# A helical minibinder against a DUF6998 domain-containing protein

We began with a 67-residue minibinder whose three helices rested against a mostly helical surface of its target, a DUF6998 domain-containing protein.

Starting binder: MRRFRFSRRSRRRRRRLRRFFRLFRLAEAGGEGARRAEREPSKLFASFSPDEKPEAFRLIFEYMASQ

Target: MAIADELRRRGITRSHNSPTGDLAEYLFCRAYDWQQAPNSEKSFDATMPTGEKVQIKACRLAHGKTSRQLSAIRNLESGAFQWLGGILFSHDYQVLKAALIPLVFVLTHATRSKHTNSRTFHLRDAVWDDPTVRDVTDDIRAARADIDGDTV

Predicted starting complex, target first:
Amino acid sequence: MAIADELRRRGITRSHNSPTGDLAEYLFCRAYDWQQAPNSEKSFDATMPTGEKVQIKACRLAHGKTSRQLSAIRNLESGAFQWLGGILFSHDYQVLKAALIPLVFVLTHATRSKHTNSRTFHLRDAVWDDPTVRDVTDDIRAARADIDGDTV
Amino acid sequence: MRRFRFSRRSRRRRRRLRRFFRLFRLAEAGGEGARRAEREPSKLFASFSPDEKPEAFRLIFEYMASQ
């Protein structure tokens, strides 16, 4: 049994092996002045100034990894959020692509996991072709570059 | 001179960042030690304040760019 399962049961960690998800939340909230949700919140990760809720996910293409699969999305049909914020990272955490994806698109294209009663979604290039998807790559890249230049 | 301006909070912050970065590198290197360390970096990172997170990220970025 992996120790990661025990830590997730306790609510201690949000990711397995890296801060990929934490970086994605940081970048979105930095780029758009969103309010990051408290750690106790389980249905979404941030609130827009409009009051709309966002669940944020990321995929890092580490060496040898070809999968664009995002981590499990829970309770899609609950109405608890309106947007999926997605970031695709290179192995060294450069921003390759980023999107704000409406909930209806996610519901249409996500597949149900047999194991966890949750949905999975793949951050394939075709996602950016949909007219309802907002391409936010340049905004997220700017937030990422700010980390390199921030020496306060 | 600047080291005299930093309090015990600054020393604790630096120790936590060094621990985080050591564990992150172990997890990235793979092998037996990497599996035992894989959850500790996430736990430490989650405890960092918004002011601490950019410094932790810069360490990660510099390391990954050098690989």
């Amino acid at each position: 049994m992996a120790i990661a399962d025990e830590l997730r049961r306790r609510g201690i960690t949000r990711s397995h092996n890296s801060p990929t998800g934490d970086l994605a939340e940081y970048l979105f909230c930095r780029a758009y002045d969103w309010q990051q949700a408290p750690n106790s919140e389980k249905s979404f990760d941030a609130t827009m100034p409009t009051g709309e809720k966002v669940q944020i996910k990321a995929c890092r293409l580490a060496h040898g990894k070809t999968s664009r699969q995002l981590s499990a999305i829970r309770n899609l049909e609950s109405g608890a959020f309106q947007w999926l914020g997605g970031i695709l990272f290179s192995h060294d955490y450069q921003v390759l692509k980023a999107a704000l994806i409406p909930l209806v698109f996610v519901l249409t294209h996500a597949t149900r996991s047999k194991h966890t009663n949750s949905r999975t979604f793949h951050l394939r290039d075709a996602v950016w072709d949909d007219p309802t998807v907002r391409d936010v790559t340049d905004d997220i890249r700017a937030a990422r570059a700010d980390i390199d230049g921030d020496t306060v | 001179m600047r080291r005299f301006r930093f309090s015990r909070r600054s020393r604790r912050r630096r120790r936590r960042l060094r621990r985080f970065f050591r564990l992150f590198r172990l997890a990235e290197a793979g092998g037996e030690g990497a599996r035992r360390a894989e959850r500790e970096p996430s736990k430490l990172f989650a405890s960092f304040s918004p002011d601490e997170k950019p410094e932790a990220f810069r360490l990660i970025f510099e390391y990954m760019a050098s690989q």

Helix 3 supplied most of the contact. Its F57 lay against the target's L23, Y26 and I147, and its F61 against target L23, Y93, R144 and I147. Around them, binder P54 met target Y26, binder I60 met target P19 and Y93, and binder M64 met target D92 and Y93. Binder R58 hydrogen-bonded to the backbone of target I147.

From helix 1, F24 covered target P19 and E28 formed a salt bridge with target R60. Helix 2 set F45 against target D22.

Each round edited the template, meaning the best design so far. Every structure and binding effect here was computed, not measured.

## The aromatic core and its surroundings

Round 1 combined K43I and A65E, and scored below the template. Binder K43 had grazed target I12 and T13, and binder A65 had grazed target D92. The variant could not be placed reliably, so repulsion between the new glutamate and that aspartate was only a possibility.

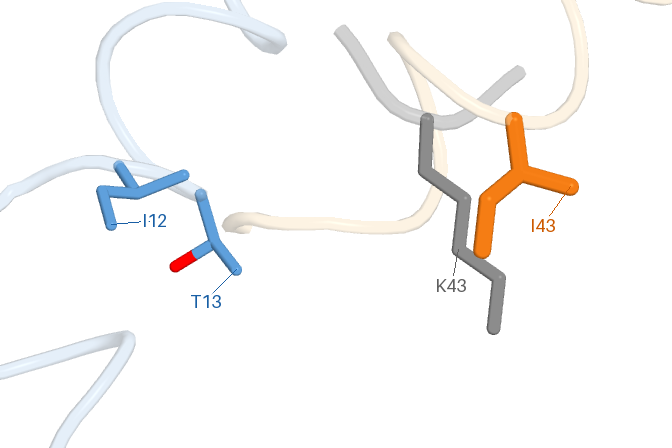
K43I near target I12 and T13, with the old side chain in gray, the new one in orange and target residues in blue. Each close-up shows one of several predicted models, with close polar atoms joined by dashes; the text goes by what most predictions agree on, which may be fewer bonds.

With F57L and F61I in round 2, the modelled interaction got much weaker. Both rings had rested on target L23 and I147, and no trustworthy pose emerged without them. Smaller, branched side chains probably covered this hydrophobic patch less well.

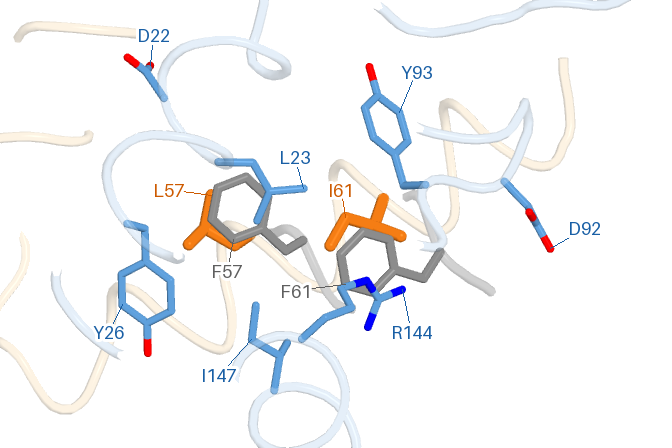
F57L and F61I among target L23, Y26, Y93 and I147.

Round 3 tried R39I and F57M, which scored far below the template. Binder R39 had only brushed target H16, so the lost ring at 57 was the likelier cause, although the variant's placement was uncertain. Methionine is hydrophobic but has no broad, flat face.

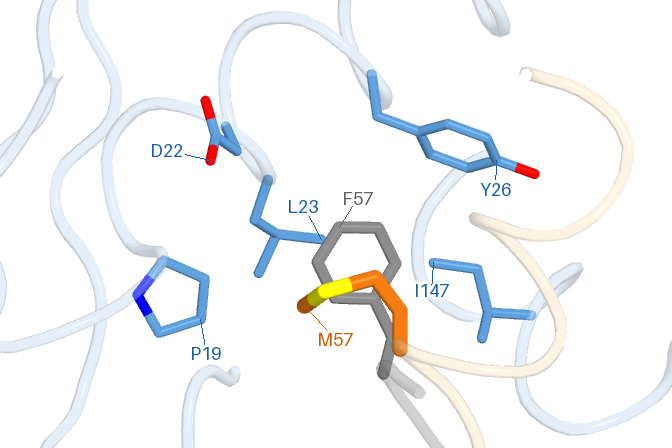
F57M, laid onto the earlier pose, beside target L23, Y26 and I147.

In round 4, F61Y and M64V made the modelled interaction weaker. There was no dependable pose to inspect. The added hydroxyl may have suited the patch around target L23 poorly, or valine may have fallen short of target D92 and Y93.

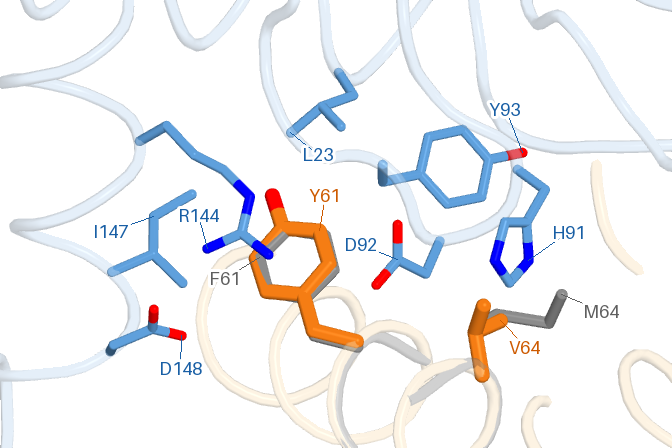
F61Y and M64V, overlaid on the earlier pose, near target L23, D92, Y93 and I147.

F24M and F61W followed in round 5 and scored below the template. One removed the ring over target P19, and the other enlarged the ring between target Y93 and I147. Either could have spoiled the fit, and the new contacts remained unresolved.

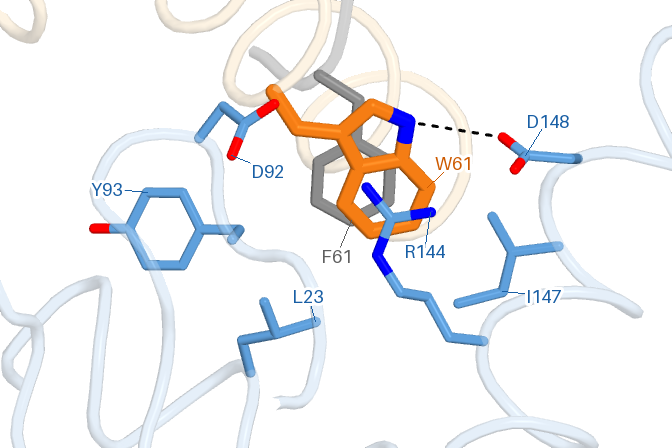
F61W among target L23, Y93, R144 and I147.

## Around target P19, D22 and Y26

Round 6 paired R36E with I60M, and the modelled interaction got much stronger. Binder position 36 had no lasting target contact before or after, while M60 met target P19 and Y93 just as isoleucine had. The binder shifted, however, and its S42 now touched target N17 and hydrogen-bonded to target D22 and the backbone of target S18.

Flexible methionine may have let helix 2 settle in, but the charge reversal could also have contributed. Both edits entered the template.

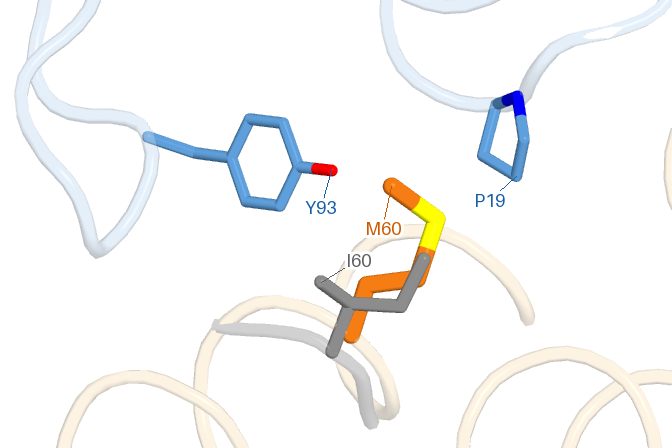
I60M beside target P19 and Y93.

F57Y and R58F, in round 7, scored far below this new template. Binder F57 had been lying against target D22, L23, Y26 and I147, with binder R58 hydrogen-bonding to the target backbone at I147 and D150. Phenylalanine's side chain cannot make those bonds, a plausible cost, though no reliable pose showed what happened.

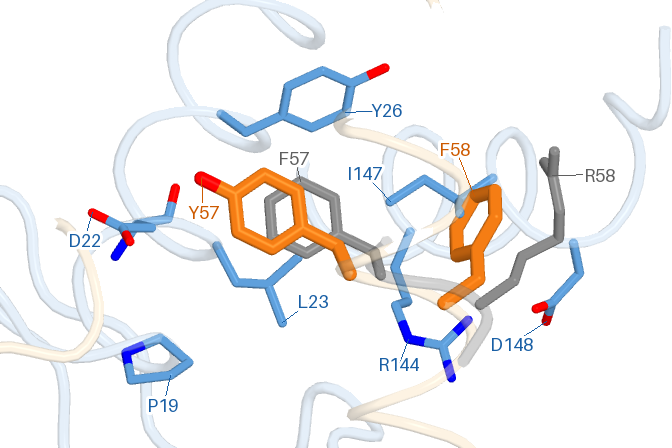
F57Y and R58F, superimposed on the earlier pose, near target D22, L23, Y26 and I147.

Round 8 brought E38Y and A46N, and the design scored above the template. Where binder E38 had skimmed target N17, S18 and P19, tyrosine lay firmly against S18 and P19. Binder A46 had hardly reached target N39, whereas asparagine hydrogen-bonded to target D22. Meanwhile, binder S42 traded its hydrogen bond to target S18 for packing, and binder K53 lost its contact with target Y26.

Aromatic rings sit well on proline, and an amide can donate a hydrogen bond to a carboxylate, so either edit may have helped. Both were carried forward.

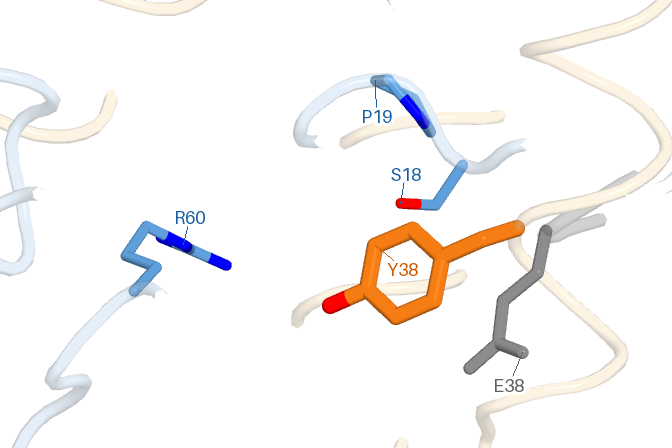
E38Y near target S18, P19 and R60.

The edits in round 9 were E40R and P54V, and the modelled interaction weakened. Binder position 40 still had no steady partner, and valine, like proline, only brushed target Y26 and I147. Binder N46 lost its bond to target D22, but the local contacts did not explain why.

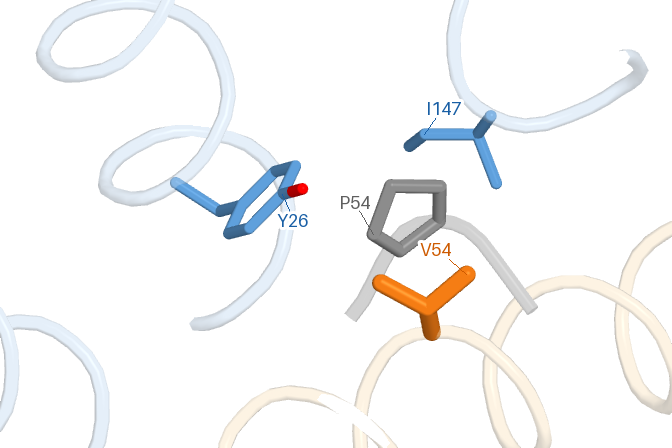
P54V beside target Y26 and I147.

Round 10 joined Y38S to F61I and scored far below the template. Serine gave up the packing against target S18 and P19, merely grazing target N17. Isoleucine kept target Y93, R144 and I147 but missed L23. The pose moved, returning binder K53 to target Y26 and breaking the bond from binder N46 to target D22. The smaller side chains apparently left both patches less well covered.

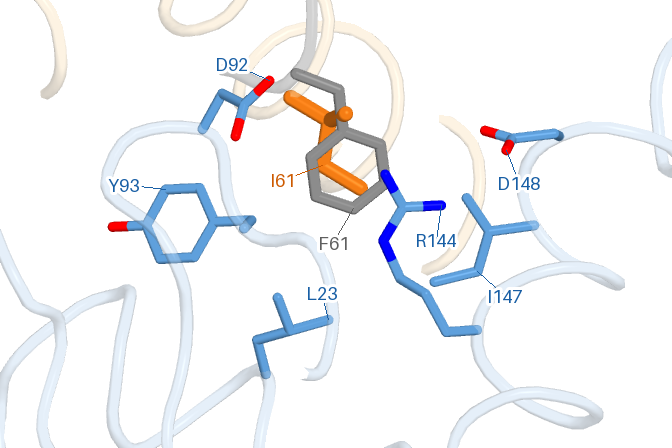
F61I among target L23, Y93, R144 and I147.

In round 11, Y38S came with K43E, and the modelled interaction got weaker. Binder position 43 made no steady contact in either form. Serine just skimmed target P19, and binder N46 again lost target D22, which suggested that the ring at 38 helped seat helix 2.

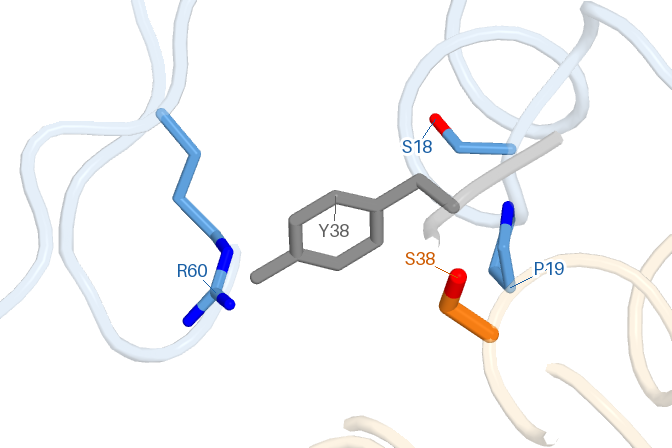
Y38S near target S18, P19 and R60.

## The edge by target R60, H63 and H91

E28Q and M64Q, the pair in round 12, scored far below the template. Binder Q28 lost the salt bridge to target R60 and only brushed target P19. Binder Q64 hydrogen-bonded to that arginine and kept target Y93, but gave up methionine's contact with target D92 and its backbone hydrogen bond to target H91. Binder S42 and N46 also lost their respective contacts with target S18 and D22. The new hydrogen bond seemed to be poor compensation.

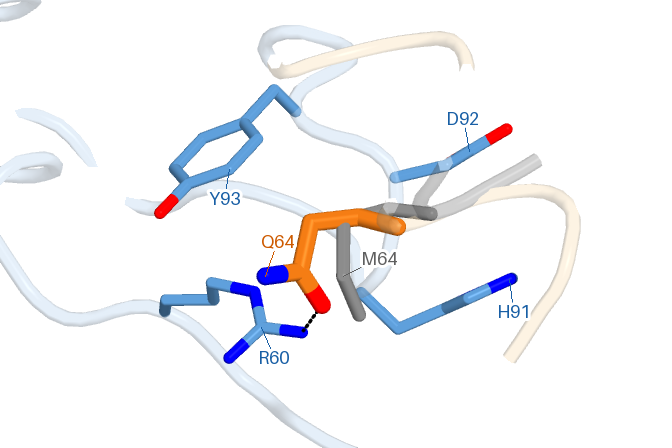
M64Q among target R60, H91, D92 and Y93.

Round 13 made two loop edits, E32D and Q67N, and the modelled interaction became weaker. Binder position 32 had no steady partner either way, and shortening residue 67 removed only a faint touch on target H63. These contacts offered little explanation.

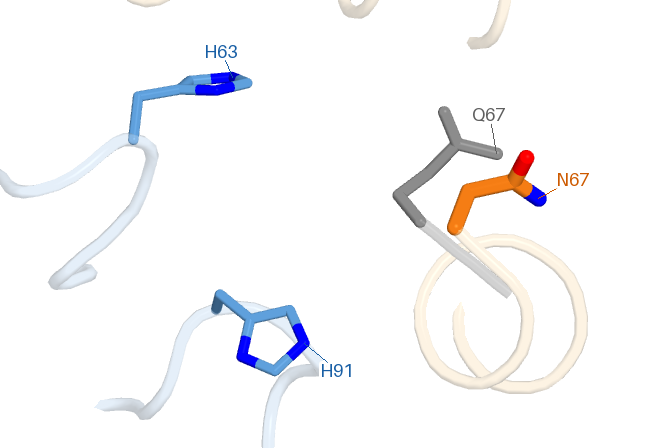
Q67N near target H63 and H91.

With N46M and M64R, round 14 scored far below the template. Methionine could not replace asparagine's hydrogen bond to target D22. Arginine brought a positive charge to a site near target R60, where M64 had lain against target D92 and Y93. Either might have hurt, but the variant had no convincing pose.

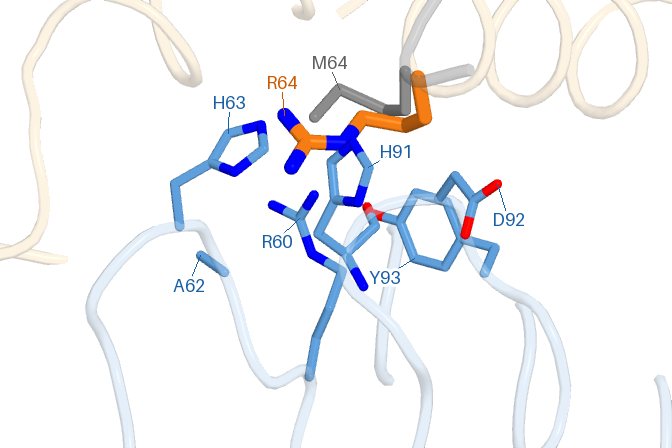
M64R, laid onto the earlier pose, near target R60, H91, D92 and Y93.

## Along the face of helix 3

Round 15 introduced R39Y and F61W, and the modelled interaction got much weaker. Binder Y39 settled against target N17, which arginine had only grazed, and tryptophan kept all of phenylalanine's partners. Binder K53 also regained target Y26. Yet binder Y38 came away from target S18 and P19, and binder N46 from target D22. Making room for the larger rings may have unseated that part of helix 2.

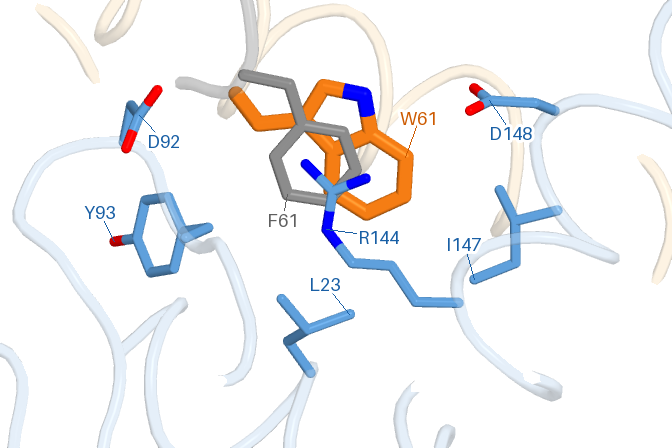
F61W with target L23, Y93, R144 and I147.

In round 16, K43S and F57Y scored far below the template. Binder position 43 remained without a steady contact. Tyrosine kept target L23, Y26 and I147 but lost D22, while binder N46 also lost target D22 and binder S42 stopped resting on target S18. Perhaps the site had no good place for the extra hydroxyl.

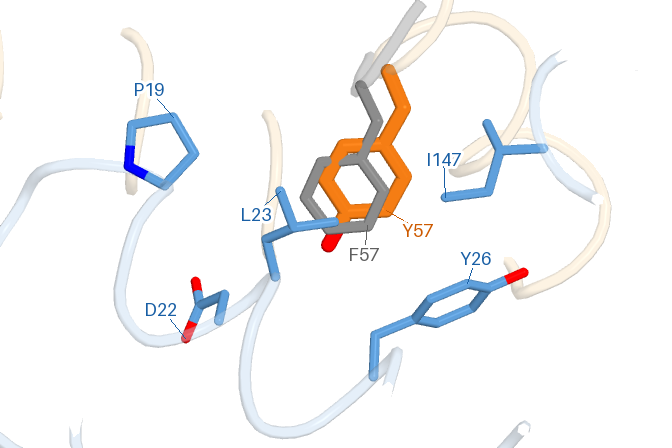
F57Y among target D22, L23, Y26 and I147.

E28D and M60R made the modelled interaction far weaker in round 17. No reliable pose was found. The shorter acid may have struggled to reach target R60, and the binder's new arginine put a charge where methionine had covered the rings of target P19 and Y93.

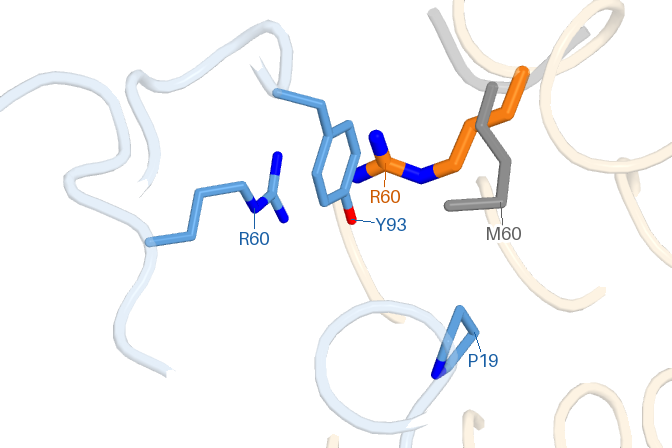
Binder edit M60R, overlaid on the earlier pose, near target P19, R60 and Y93.

Round 18 tested P54F and R58F, which scored far below the template. Binder P54 had lightly touched target Y26 and I147, while binder R58 had leaned on target I147 and hydrogen-bonded to its backbone. Added bulk and the loss of that bond were plausible causes, though the variant's position was uncertain.

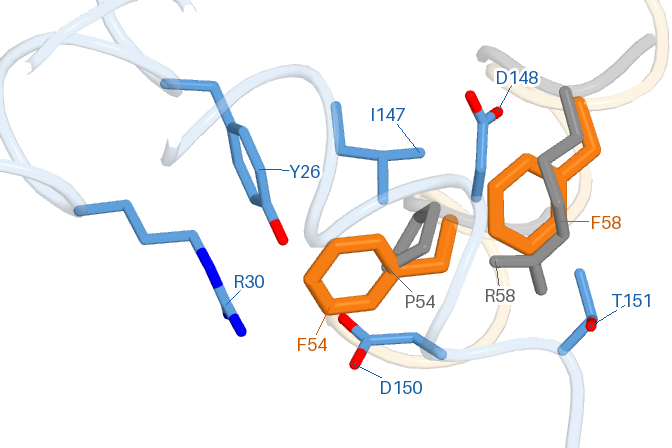
P54F and R58F, superimposed on the earlier pose, near target Y26, I147 and D150.

## The whole interface

The best design was the template from round 8, carrying R36E, E38Y, A46N and I60M. It scored far above the start, and its interface was predicted with confidence.

Final binder: MRRFRFSRRSRRRRRRLRRFFRLFRLAEAGGEGAREAYREPSKLFNSFSPDEKPEAFRLMFEYMASQ

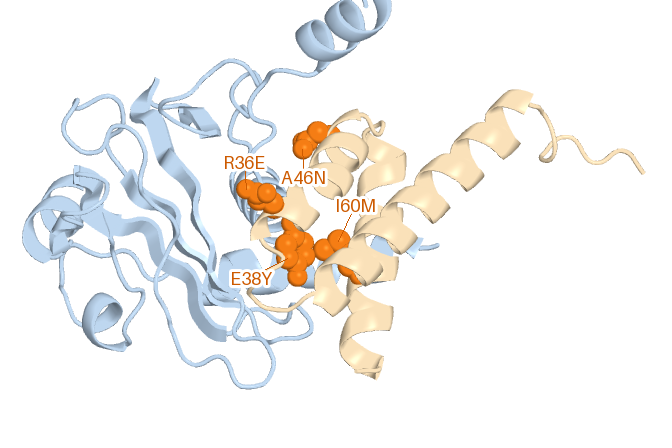
The final complex, with the target in pale blue, the binder in pale orange and side chains that differ from the start as orange spheres.

So what did this target want? The predictions favored a hydrophobic face on binder helix 3, with phenylalanines at 57 and 61 over target L23 and I147, and methionines at 60 and 64 beside target Y93. Flanking that core, they favored arginine at binder position 58 to bond with the backbone of target I147, and glutamate at 28 to pair with target R60.

They also favored aromatic rings at binder positions 24 and 38 against target P19, and small hydrogen-bond donors, binder S42 and N46, facing target D22 alongside the never-edited F45.

The predictions argued against smaller, larger or hydroxyl-bearing replacements for the two core phenylalanines, against charge at binder positions 60 and 64, and against shrinking 38 or pulling N46 away from target D22. Because the edits always came in pairs, each of these single-position preferences remained an inference.